# Reading a binder interface: an 80-residue minibinder on a TetR/AcrR-family regulator

The target is a transcriptional regulator of the TetR/AcrR family from *Methanobrevibacter*; such proteins typically bind DNA and switch genes in response to small molecules.

Target sequence: MKTQTKDKIFDTALDLFSKKGYDSVSVRTIASEVGIKESSIYNHYSSKKDILMSILNYFEEYFKGNPLDDENIRKLLEENPEEFYHQGSEMFKQQIFEEKILKIMKLIFVQMYQIDEVKEFFLREILGGSTDFWSDVFEILIQKNVIGSDCNPNKLAEMYFGFSMFKLWEIFLKYDDFPKAEIEIMFDEVEEYHKFLLDSVRADKNE

Starting binder: KYYLFAYFFVKGYLIFLLKKKAEEEGVEYDEDFVNDLVDYLFDVGLKHLTFDDVFDIYKKRDDLSYDEIIDYIEDIIKSN

Predicted complex (target, then binder):
Amino acid sequence: MKTQTKDKIFDTALDLFSKKGYDSVSVRTIASEVGIKESSIYNHYSSKKDILMSILNYFEEYFKGNPLDDENIRKLLEENPEEFYHQGSEMFKQQIFEEKILKIMKLIFVQMYQIDEVKEFFLREILGGSTDFWSDVFEILIQKNVIGSDCNPNKLAEMYFGFSMFKLWEIFLKYDDFPKAEIEIMFDEVEEYHKFLLDSVRADKNE
Amino acid sequence: KYYLFAYFFVKGYLIFLLKKKAEEEGVEYDEDFVNDLVDYLFDVGLKHLTFDDVFDIYKKRDDLSYDEIIDYIEDIIKSN
């Protein structure tokens, strides 16, 4: 009961924030769309900002820890990095196709220039998380002589992230309803670009 | 450090390898069990187990319940 109402407030606020922007949506508007009194919102959330922070926290908790420190995973990665990417991309695609997750990602893109908490979240969790992950992967691949030792792993990670962001920005600019076919095309295009980049720096081609 | 995407890439690949290994050895593949097992291993960390260890644990499902397998893994982790 409280949990069901809290979830409805969350989902309604997320939809409104992602479509209209955070500043243009009041707690009163959220309450009206849910069909409750404004005072009932405050039984569940202390403020409009609290609702926003709950949305960011939901997104953060949706994705769990870092397994890359395991030497055994490192060995498996070395054997077939393209299959590693493909299977990870497919798993990520399955989770991202949840409409709530795509709405949160769009909210972050729209608000990161306007709201310091969203900017800090983007810089830490999305930009920093992606570049740290891929830098660690590329350092392992250099160590194992899969890619050339003269590669800059952080710069290659930035290139991976940058193209992903460009394609995601196109989706959010073009669509409000996140069509599955276009999202799948985006993932395929990003995977192709990443494979091209990886192939361009392979150790056996650059000796 | 916090690696938002690391979870999916390593998890996805590990599940793929378990499926391939099961097919190669003629072992029945149980998708729900593999997902639950892999999620648990990520929660407690994979530092103590090789891929071969994980596959051998998966094969214990023929004789052990999920809870018994979790107890077995916890004993391995405690002894290291």

Nothing here was tested at the bench: the structures, and every effect on binding, are a model's predictions.

The site on the target is largely greasy and aromatic, with Phe59, Phe63, Leu76, Phe84, Phe92, Phe133 and Trp134 among its residues. Acidic residues, including Glu79, Glu83 and Asp132, are scattered through it. The binder meets this surface mostly with its first helix, helped by the loop before it and by a few residues around position 42 and positions 46 to 50. Each step below alters the working design, meaning the best one so far, which at first is the starting binder.

## 1. Leucine at position 16

How is binding affected by leucine in place of Phe16, on the binder's first helix? Very negatively, by the model's reckoning, so the working design stays as it is. Phe16 lies against the target's Glu83 and Gln87. With leucine there, the model no longer settles on a trustworthy placement for the binder, so no new contacts can be read. A likely reason is that leucine, smaller and not aromatic, covers this patch less well.

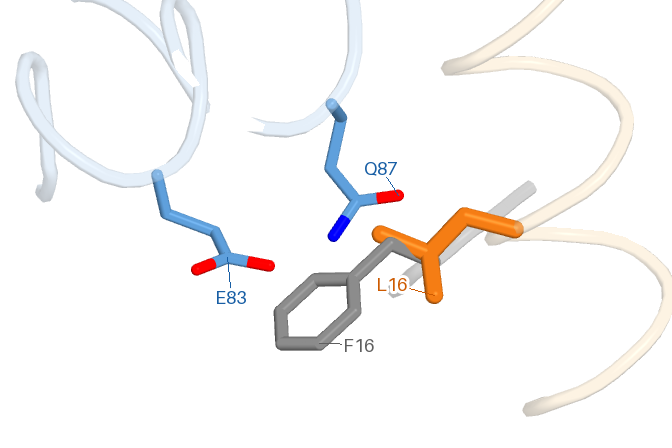
Close-up of leucine (orange) in place of the binder's Phe16 (gray), with the target's Glu83 and Gln87 in blue. Here and below, any dashes link polar atoms that lie close in one sampled model; some don't hold up in repeat predictions, and the text doesn't count them.

## 2. Arginine at position 49

Does arginine in place of Leu49, in a binder loop, raise, lower or preserve binding to the target? It lowers it, the model predicts, and the change is dropped. Leu49 contributes through its backbone, which hydrogen-bonds to the target's Asn72. The arginine version has no reliable predicted placement, so the fate of that bond is unknown. Perhaps the long, charged side chain disturbs the loop, but the contacts cannot confirm it.

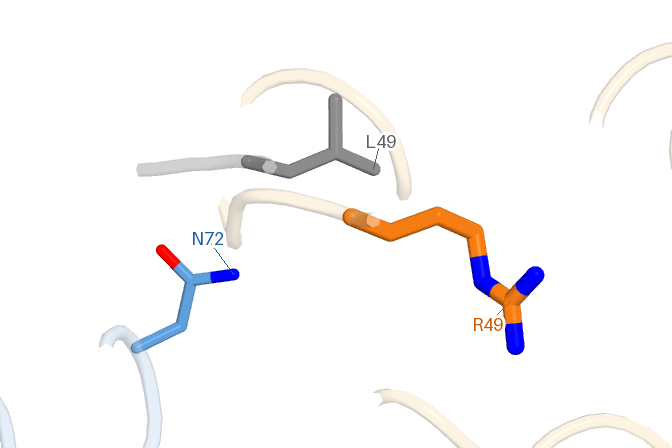
Close-up of arginine in place of the binder's Leu49, with the target's Asn72.

## 3. Methionine at 2, leucine at 13, arginine at 17

Following methionine in place of Tyr2, leucine in place of Tyr13 and arginine in place of Leu17, how does the binder compare with the working design? It is predicted to bind better, and all three changes are carried forward.

Tyr2, in the leading loop, hardly meets the target. Met2 lies against Phe59, Glu60, Phe63, Phe121, Glu125 and Ile126, and its backbone hydrogen-bonds to Glu125. On the first helix, Leu13 keeps Tyr13's neighbors Leu76, Glu83 and Phe84 and adds Asn80, while Arg17 stays on Leu76 and gains a hydrogen bond to Asn80. Methionine's greasy side chain plausibly suits the phenylalanines, but this step alone cannot divide the credit.

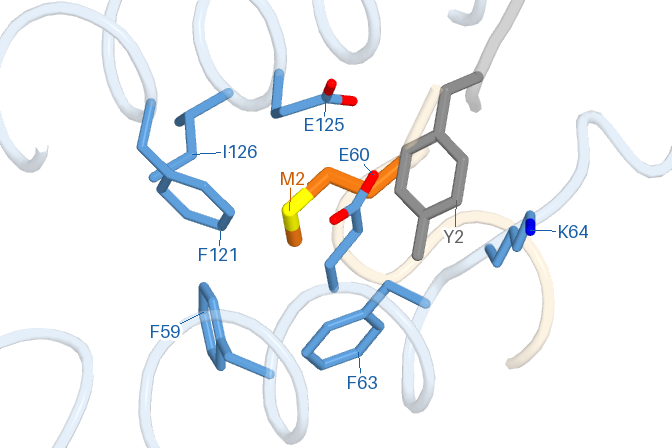
Close-up of methionine in place of the binder's Tyr2, with target residues including Phe59, Phe63, Phe121 and Ile126.

## 4. Histidine at position 50

How is binding affected by histidine in place of Thr50, in the loop after the second helix? Negatively, according to the prediction, and threonine stays. Thr50 rests against the target's Asn72; His50 hydrogen-bonds to that same residue. Nearby, the backbone of the binder's Leu46 even gains hydrogen bonds to Asp70 and Asn72. The contacts therefore don't explain the decline, and they warn against judging a change by its hydrogen bonds alone.

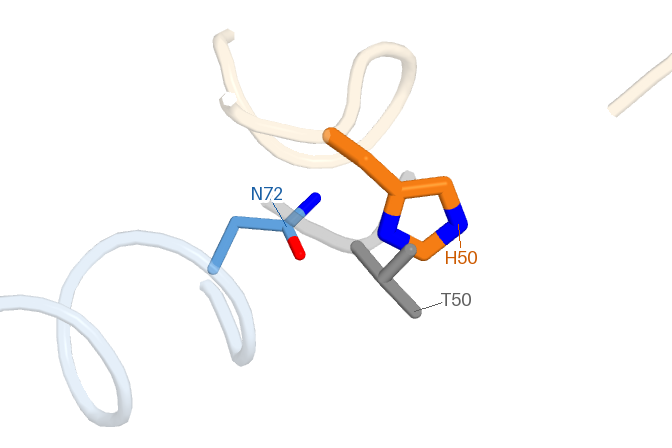
Close-up of histidine in place of the binder's Thr50, with the target's Asn72.

## 5. Leucine at position 8

Does leucine in place of Phe8, on the first helix, raise, lower or preserve binding? It roughly preserves it, in the model's estimate, and with no gain to bank, the working design keeps phenylalanine. Phe8 sits on the target's Phe92 and Gln95. Leu8 holds both and also reaches Met91. Both side chains are hydrophobic, which is probably enough for this spot.

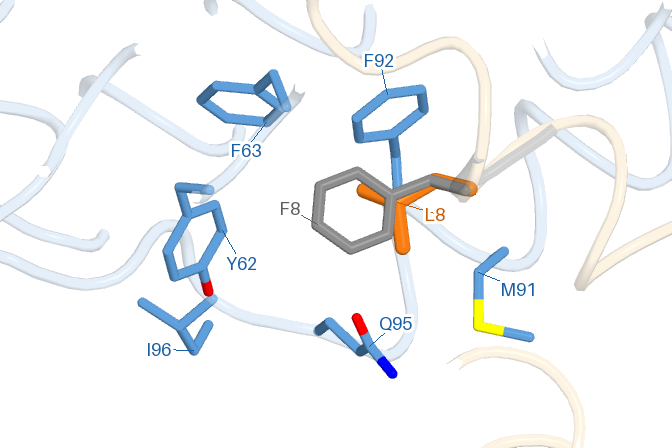
Close-up of leucine in place of the binder's Phe8, with target residues including Met91, Phe92 and Gln95.

## 6. Leucine at 3, valine at 13, asparagine at 16

Following leucine in place of Tyr3, valine in place of Leu13 and asparagine in place of Phe16, how does the binder compare with the working design? It is predicted to bind far worse, and none of the three is kept.

Tyr3 lies along Gly65, Asn66 and Gly129 of the target, and its backbone bonds to that of Phe63. Leu13 covers Leu76, Asn80, Glu83 and Phe84, and Phe16 covers Glu83 and Gln87. The altered binder has no dependable placement. All three new side chains are smaller than the old ones, so lost coverage is a fair guess, though the blame cannot be shared out.

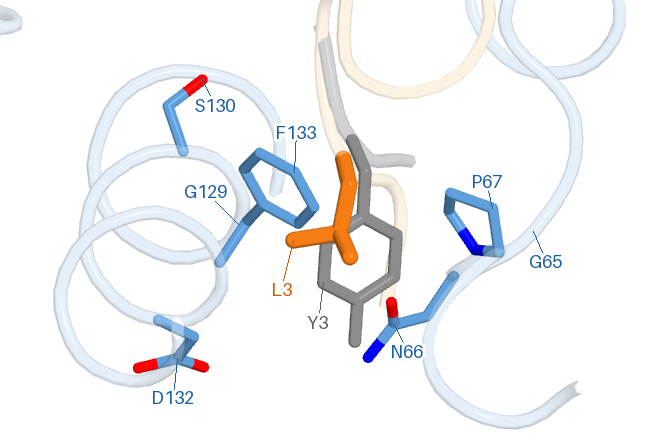
Close-up of leucine in place of the binder's Tyr3, with target residues including Gly65, Asn66 and Gly129.

## 7. Threonine at 3, methionine at 8, arginine at 14

How is binding affected by threonine in place of Tyr3, methionine in place of Phe8 and arginine in place of Leu14? Very negatively, the model expects, and the working design is unchanged. Before the step, Tyr3 has the contacts just described, Phe8 lies on Phe92 and Gln95, and Leu14 nestles against the target's Leu76. Afterward the binder's position is too uncertain to interpret. Arginine's charge is a poor match for a leucine neighbor, which may contribute, but the three changes are not separated.

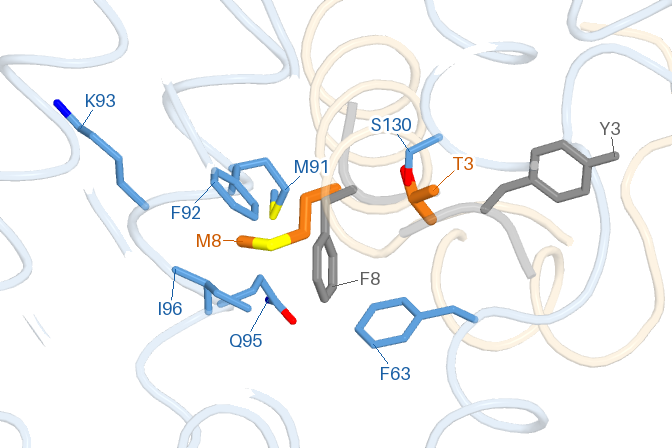
Close-up of methionine in place of the binder's Phe8 and threonine in place of Tyr3, laid onto the earlier design's pose, with target residues including Phe63, Met91, Phe92 and Gln95.

## 8. Leucine at 5, phenylalanine at 29, lysine at 43

Do leucine in place of Phe5, phenylalanine in place of Tyr29 and lysine in place of Asp43 together raise, lower or preserve binding? They raise it, by prediction, and all three join the working design.

Phe5, on the first helix, touches the target's Phe63, Phe92 and Met105; Leu5 turns up against Ser130 and Phe133 instead. Position 29, in a loop, has no steady contact either way. Lys43, on the second helix, comes only marginally near Glu61, Tyr62 and Lys64, where Asp43 had no steady partner. Some backbone bonds from Lys1 and Tyr3 disappear, so the gain isn't simply a matter of more contacts. Leucine's smaller size may let it fit closer to Phe133, but the step doesn't isolate it.

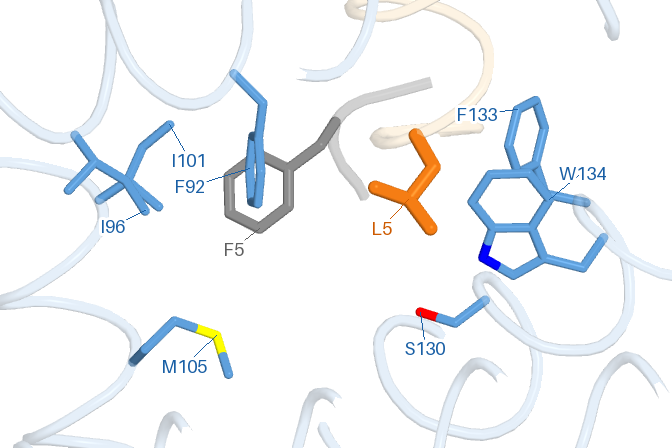
Close-up of leucine in place of the binder's Phe5, with target residues including Phe92, Met105, Ser130 and Phe133.

## 9. Isoleucine at position 42

Following isoleucine in place of Phe42, on the second helix, how does the binder compare with the working design? It is predicted to bind better, and isoleucine is carried forward. Phe42 leans on the target's Phe63, whereas Ile42 sits on Pro67. Elsewhere, the backbone bond between Tyr3 and Phe63 returns, Ala6 meets Leu68, and Phe8 reaches Phe63. Isoleucine is hydrophobic but less bulky, which may let the neighboring first helix settle better.

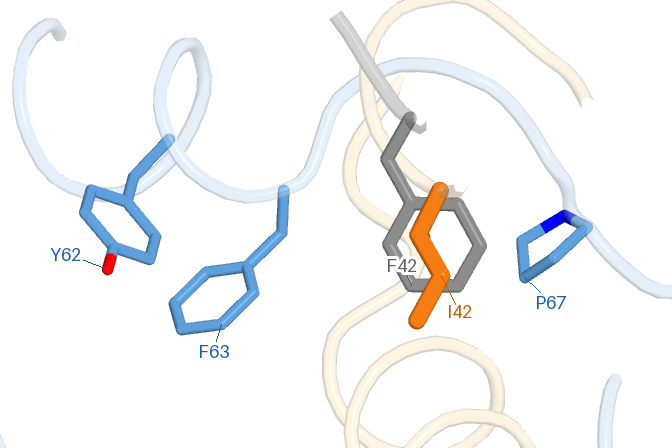
Close-up of isoleucine in place of the binder's Phe42, with the target's Tyr62, Phe63 and Pro67.

## 10. Isoleucine at 14, glutamine at 17, glycine at 50

How is binding affected by isoleucine in place of Leu14, glutamine in place of Arg17 and glycine in place of Thr50? Negatively, the model predicts, and all three are set aside. Ile14 keeps Leu14's contact with the target's Ile73. Arg17 now forms salt bridges with Glu79 and Glu83; Gln17 touches Leu76 instead. Gly50 all but loses Asn72. Since glutamine carries no charge to answer the two glutamates, the lost salt bridges are a reasonable suspect, though not a proven one.

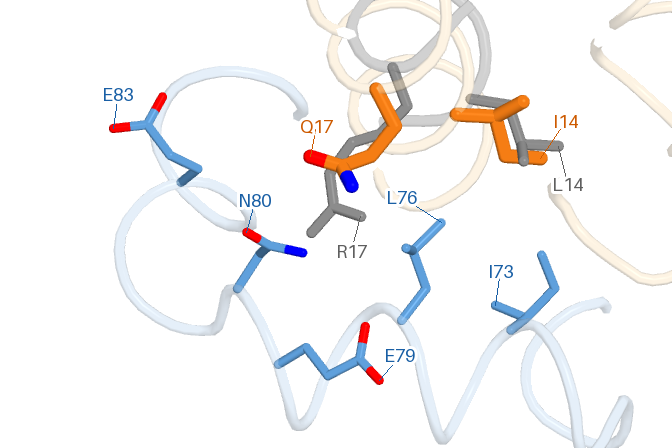
Close-up of glutamine in place of the binder's Arg17 and isoleucine in place of Leu14, with target residues including Ile73, Leu76, Glu79 and Glu83.

## 11. Phenylalanine at 6, tryptophan at 42, histidine at 49

Do phenylalanine in place of Ala6, tryptophan in place of Ile42 and histidine in place of Leu49 raise, lower or preserve binding? They lower it sharply, in the model's view, and the working design stands.

Ala6 fits against Pro67, Leu68 and Phe133 of the target. Phe6 touches Pro67, Gly129, Ser130, Phe133 and Trp134, and Trp42 adds Ile73 to Pro67. Meanwhile, Leu5 leaves Ser130 and Phe133, and the backbone bonds from Lys1 to Glu60 and from residue 49 to Asn72 are lost. The added bulk may be pushing neighbors aside, but which change matters most is unresolved.

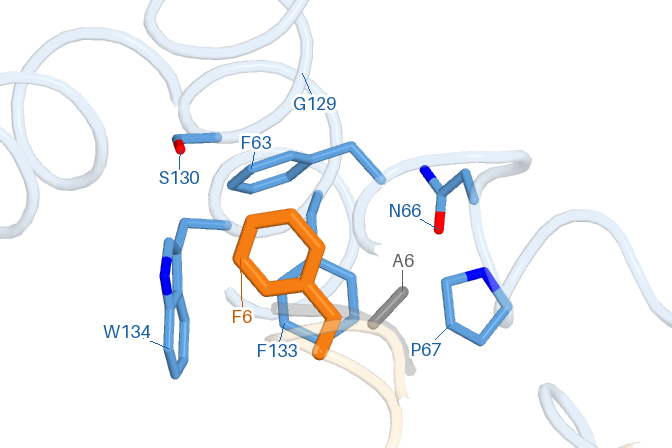
Close-up of phenylalanine in place of the binder's Ala6, with target residues including Pro67, Gly129, Ser130, Phe133 and Trp134.

## 12. Phenylalanine at 5, glycine at 8, leucine at 17

Following phenylalanine in place of Leu5, glycine in place of Phe8 and leucine in place of Arg17, how does the binder compare with the working design? It is predicted to bind far worse, and nothing is kept.

The whole binder shifts on the target. Leu5 had rested on Phe92, Ser130, Phe133 and Trp134; Phe5 lands among Phe97, Phe161, Ser164, Met165 and Leu168. Gly8 retains only a backbone hydrogen bond to Gln95, and Leu17 swaps the salt bridges for Asn72 and Ile73. Glycine has no side chain with which to fill Phe8's place, which probably hurts, although the changes act together.

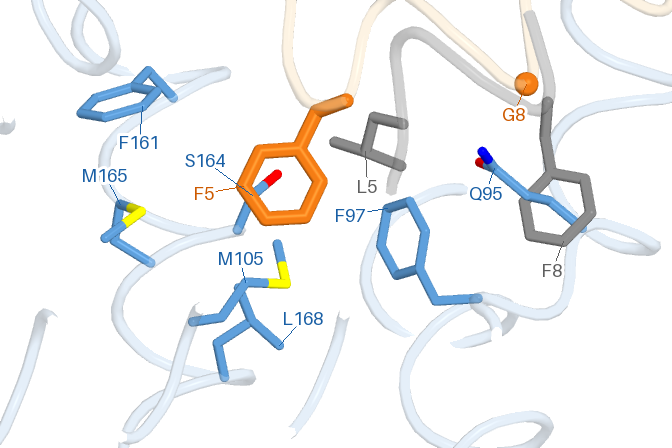
Close-up of phenylalanine in place of the binder's Leu5 and glycine in place of Phe8, the old binder laid onto the new pose, with target residues including Gln95, Phe97, Phe161 and Met165.

## 13. Tyrosine at position 2

How is binding affected by tyrosine in place of Met2, the reverse of an earlier change? Negatively, by prediction, and methionine remains. Met2 touches the target's Phe59, Glu60, Phe63 and Glu125, with a backbone bond to Glu125. Tyr2 meets Gly129 instead, and Lys1 loses both its backbone bond to Glu60 and its salt bridge with Asp132. Methionine's greasy chain seems the better partner for the two phenylalanines, and here the change is tested alone.

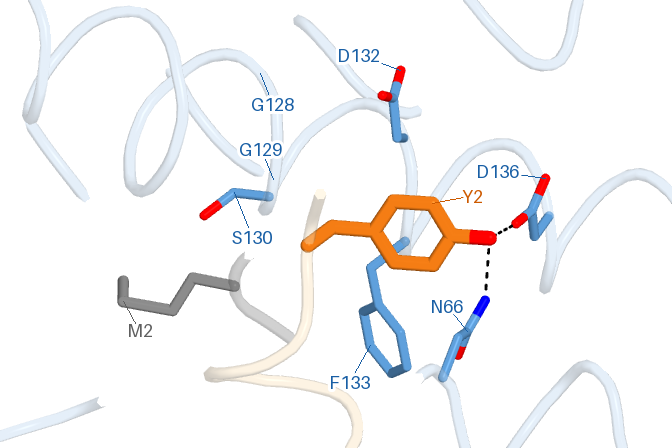
Close-up of tyrosine in place of the binder's Met2, the old binder laid onto the new pose, with target residues including Gly129, Ser130 and Asp132.

## 14. Glutamine at 5, leucine at 16, glycine at 50

Do glutamine in place of Leu5, leucine in place of Phe16 and glycine in place of Thr50 raise, lower or preserve binding? They lower it, the model estimates, and the working design is retained. Gln5 still touches Phe92, Phe133 and Trp134 and adds hydrogen bonds to Ser130 and Trp134. Leu16 keeps Glu83 and Gln87, while Gly50 nearly lets go of Asn72. A polar side chain among aromatic ones may cost more than its new bonds repay, but that remains an inference from a mixed step.

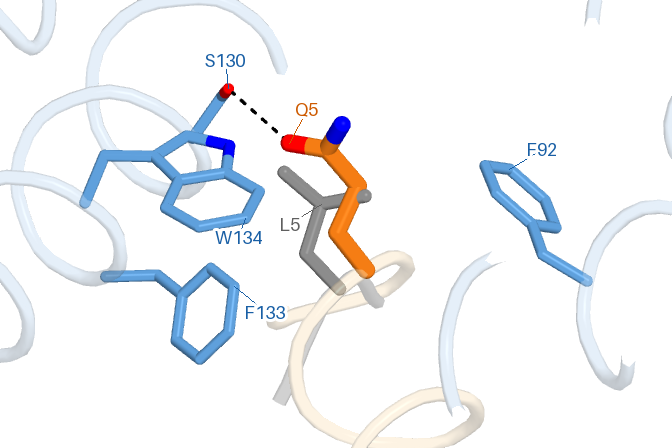
Close-up of glutamine in place of the binder's Leu5, with the target's Phe92, Ser130, Phe133 and Trp134.

## 15. Aspartate at 9, phenylalanine at 13, histidine at 16

Following aspartate in place of Phe9, phenylalanine in place of Leu13 and histidine in place of Phe16, how does the binder compare with the working design? It is predicted to bind far worse, and the changes are rejected. Phe9 is surrounded by the target's Phe84, Tyr85, Gly88, Ser89, Phe133 and Trp134. Leu13 lies on Leu76, Glu83 and Phe84, and Phe16 on Glu83 and Gln87. No believable placement remains afterward. A negative charge in Phe9's aromatic surroundings is a likely problem, though the other two changes could also contribute.

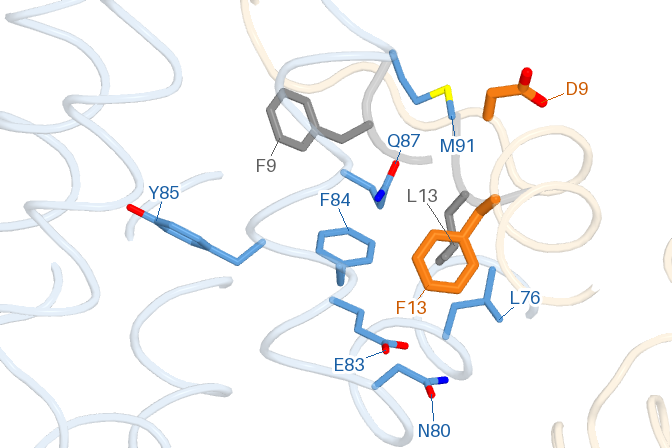
Close-up of phenylalanine in place of the binder's Leu13 and aspartate in place of Phe9, with target residues including Leu76, Glu83, Phe84 and Tyr85.

## What this target wants from a binder

The best design overall is the one reached with isoleucine at position 42. It also carries Met2, Leu5, Leu13, Arg17, Phe29 and Lys43, and is predicted to bind far better than the starting binder.

Final binder: KMYLLAYFFVKGLLIFRLKKKAEEEGVEFDEDFVNDLVDYLIKVGLKHLTFDDVFDIYKKRDDLSYDEIIDYIEDIIKSN

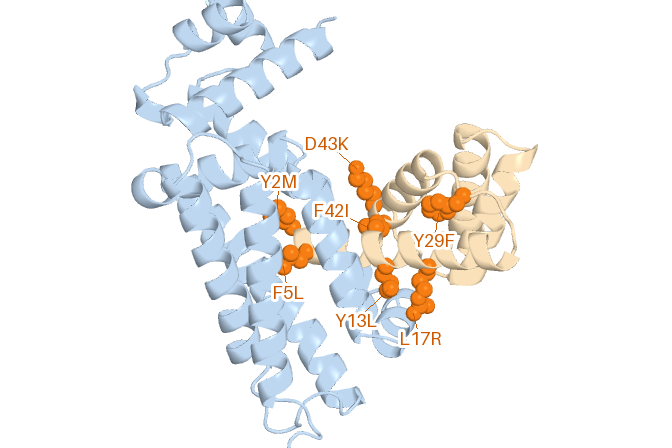
The whole final complex, with the target in pale blue, the binder in pale orange, and side chains that differ from the start as orange spheres.

The predictions favor a greasy first helix. Phe9 fills the most aromatic part of the site, and Phe16 covers Glu83 and Gln87; leucine at 16 is sharply unfavorable when tried alone in the starting binder, and no group containing a replacement there does better. Position 8 wants a hydrophobic side chain, with leucine about as good as phenylalanine when tested alone. Leucine looks suitable at 5 and 13, but those positions were only ever changed in company.

At the edges, the needs are more specific. Met2 is favored over tyrosine by a direct test, as is Ile42 over phenylalanine. Arg17 can pair with Glu79 and Glu83, and both groups that remove it are predicted to do worse, which supports a positive charge there without proving it. In the loop, Leu49 and Thr50 are best left alone: arginine at 49 and histidine at 50 each lower predicted binding by themselves.

What to avoid, then, is polarity or charge facing the aromatic residues, and probably extra bulk at positions 6 and 42. New contacts are no guarantee either, since several changes here gain them and are still predicted to bind less well.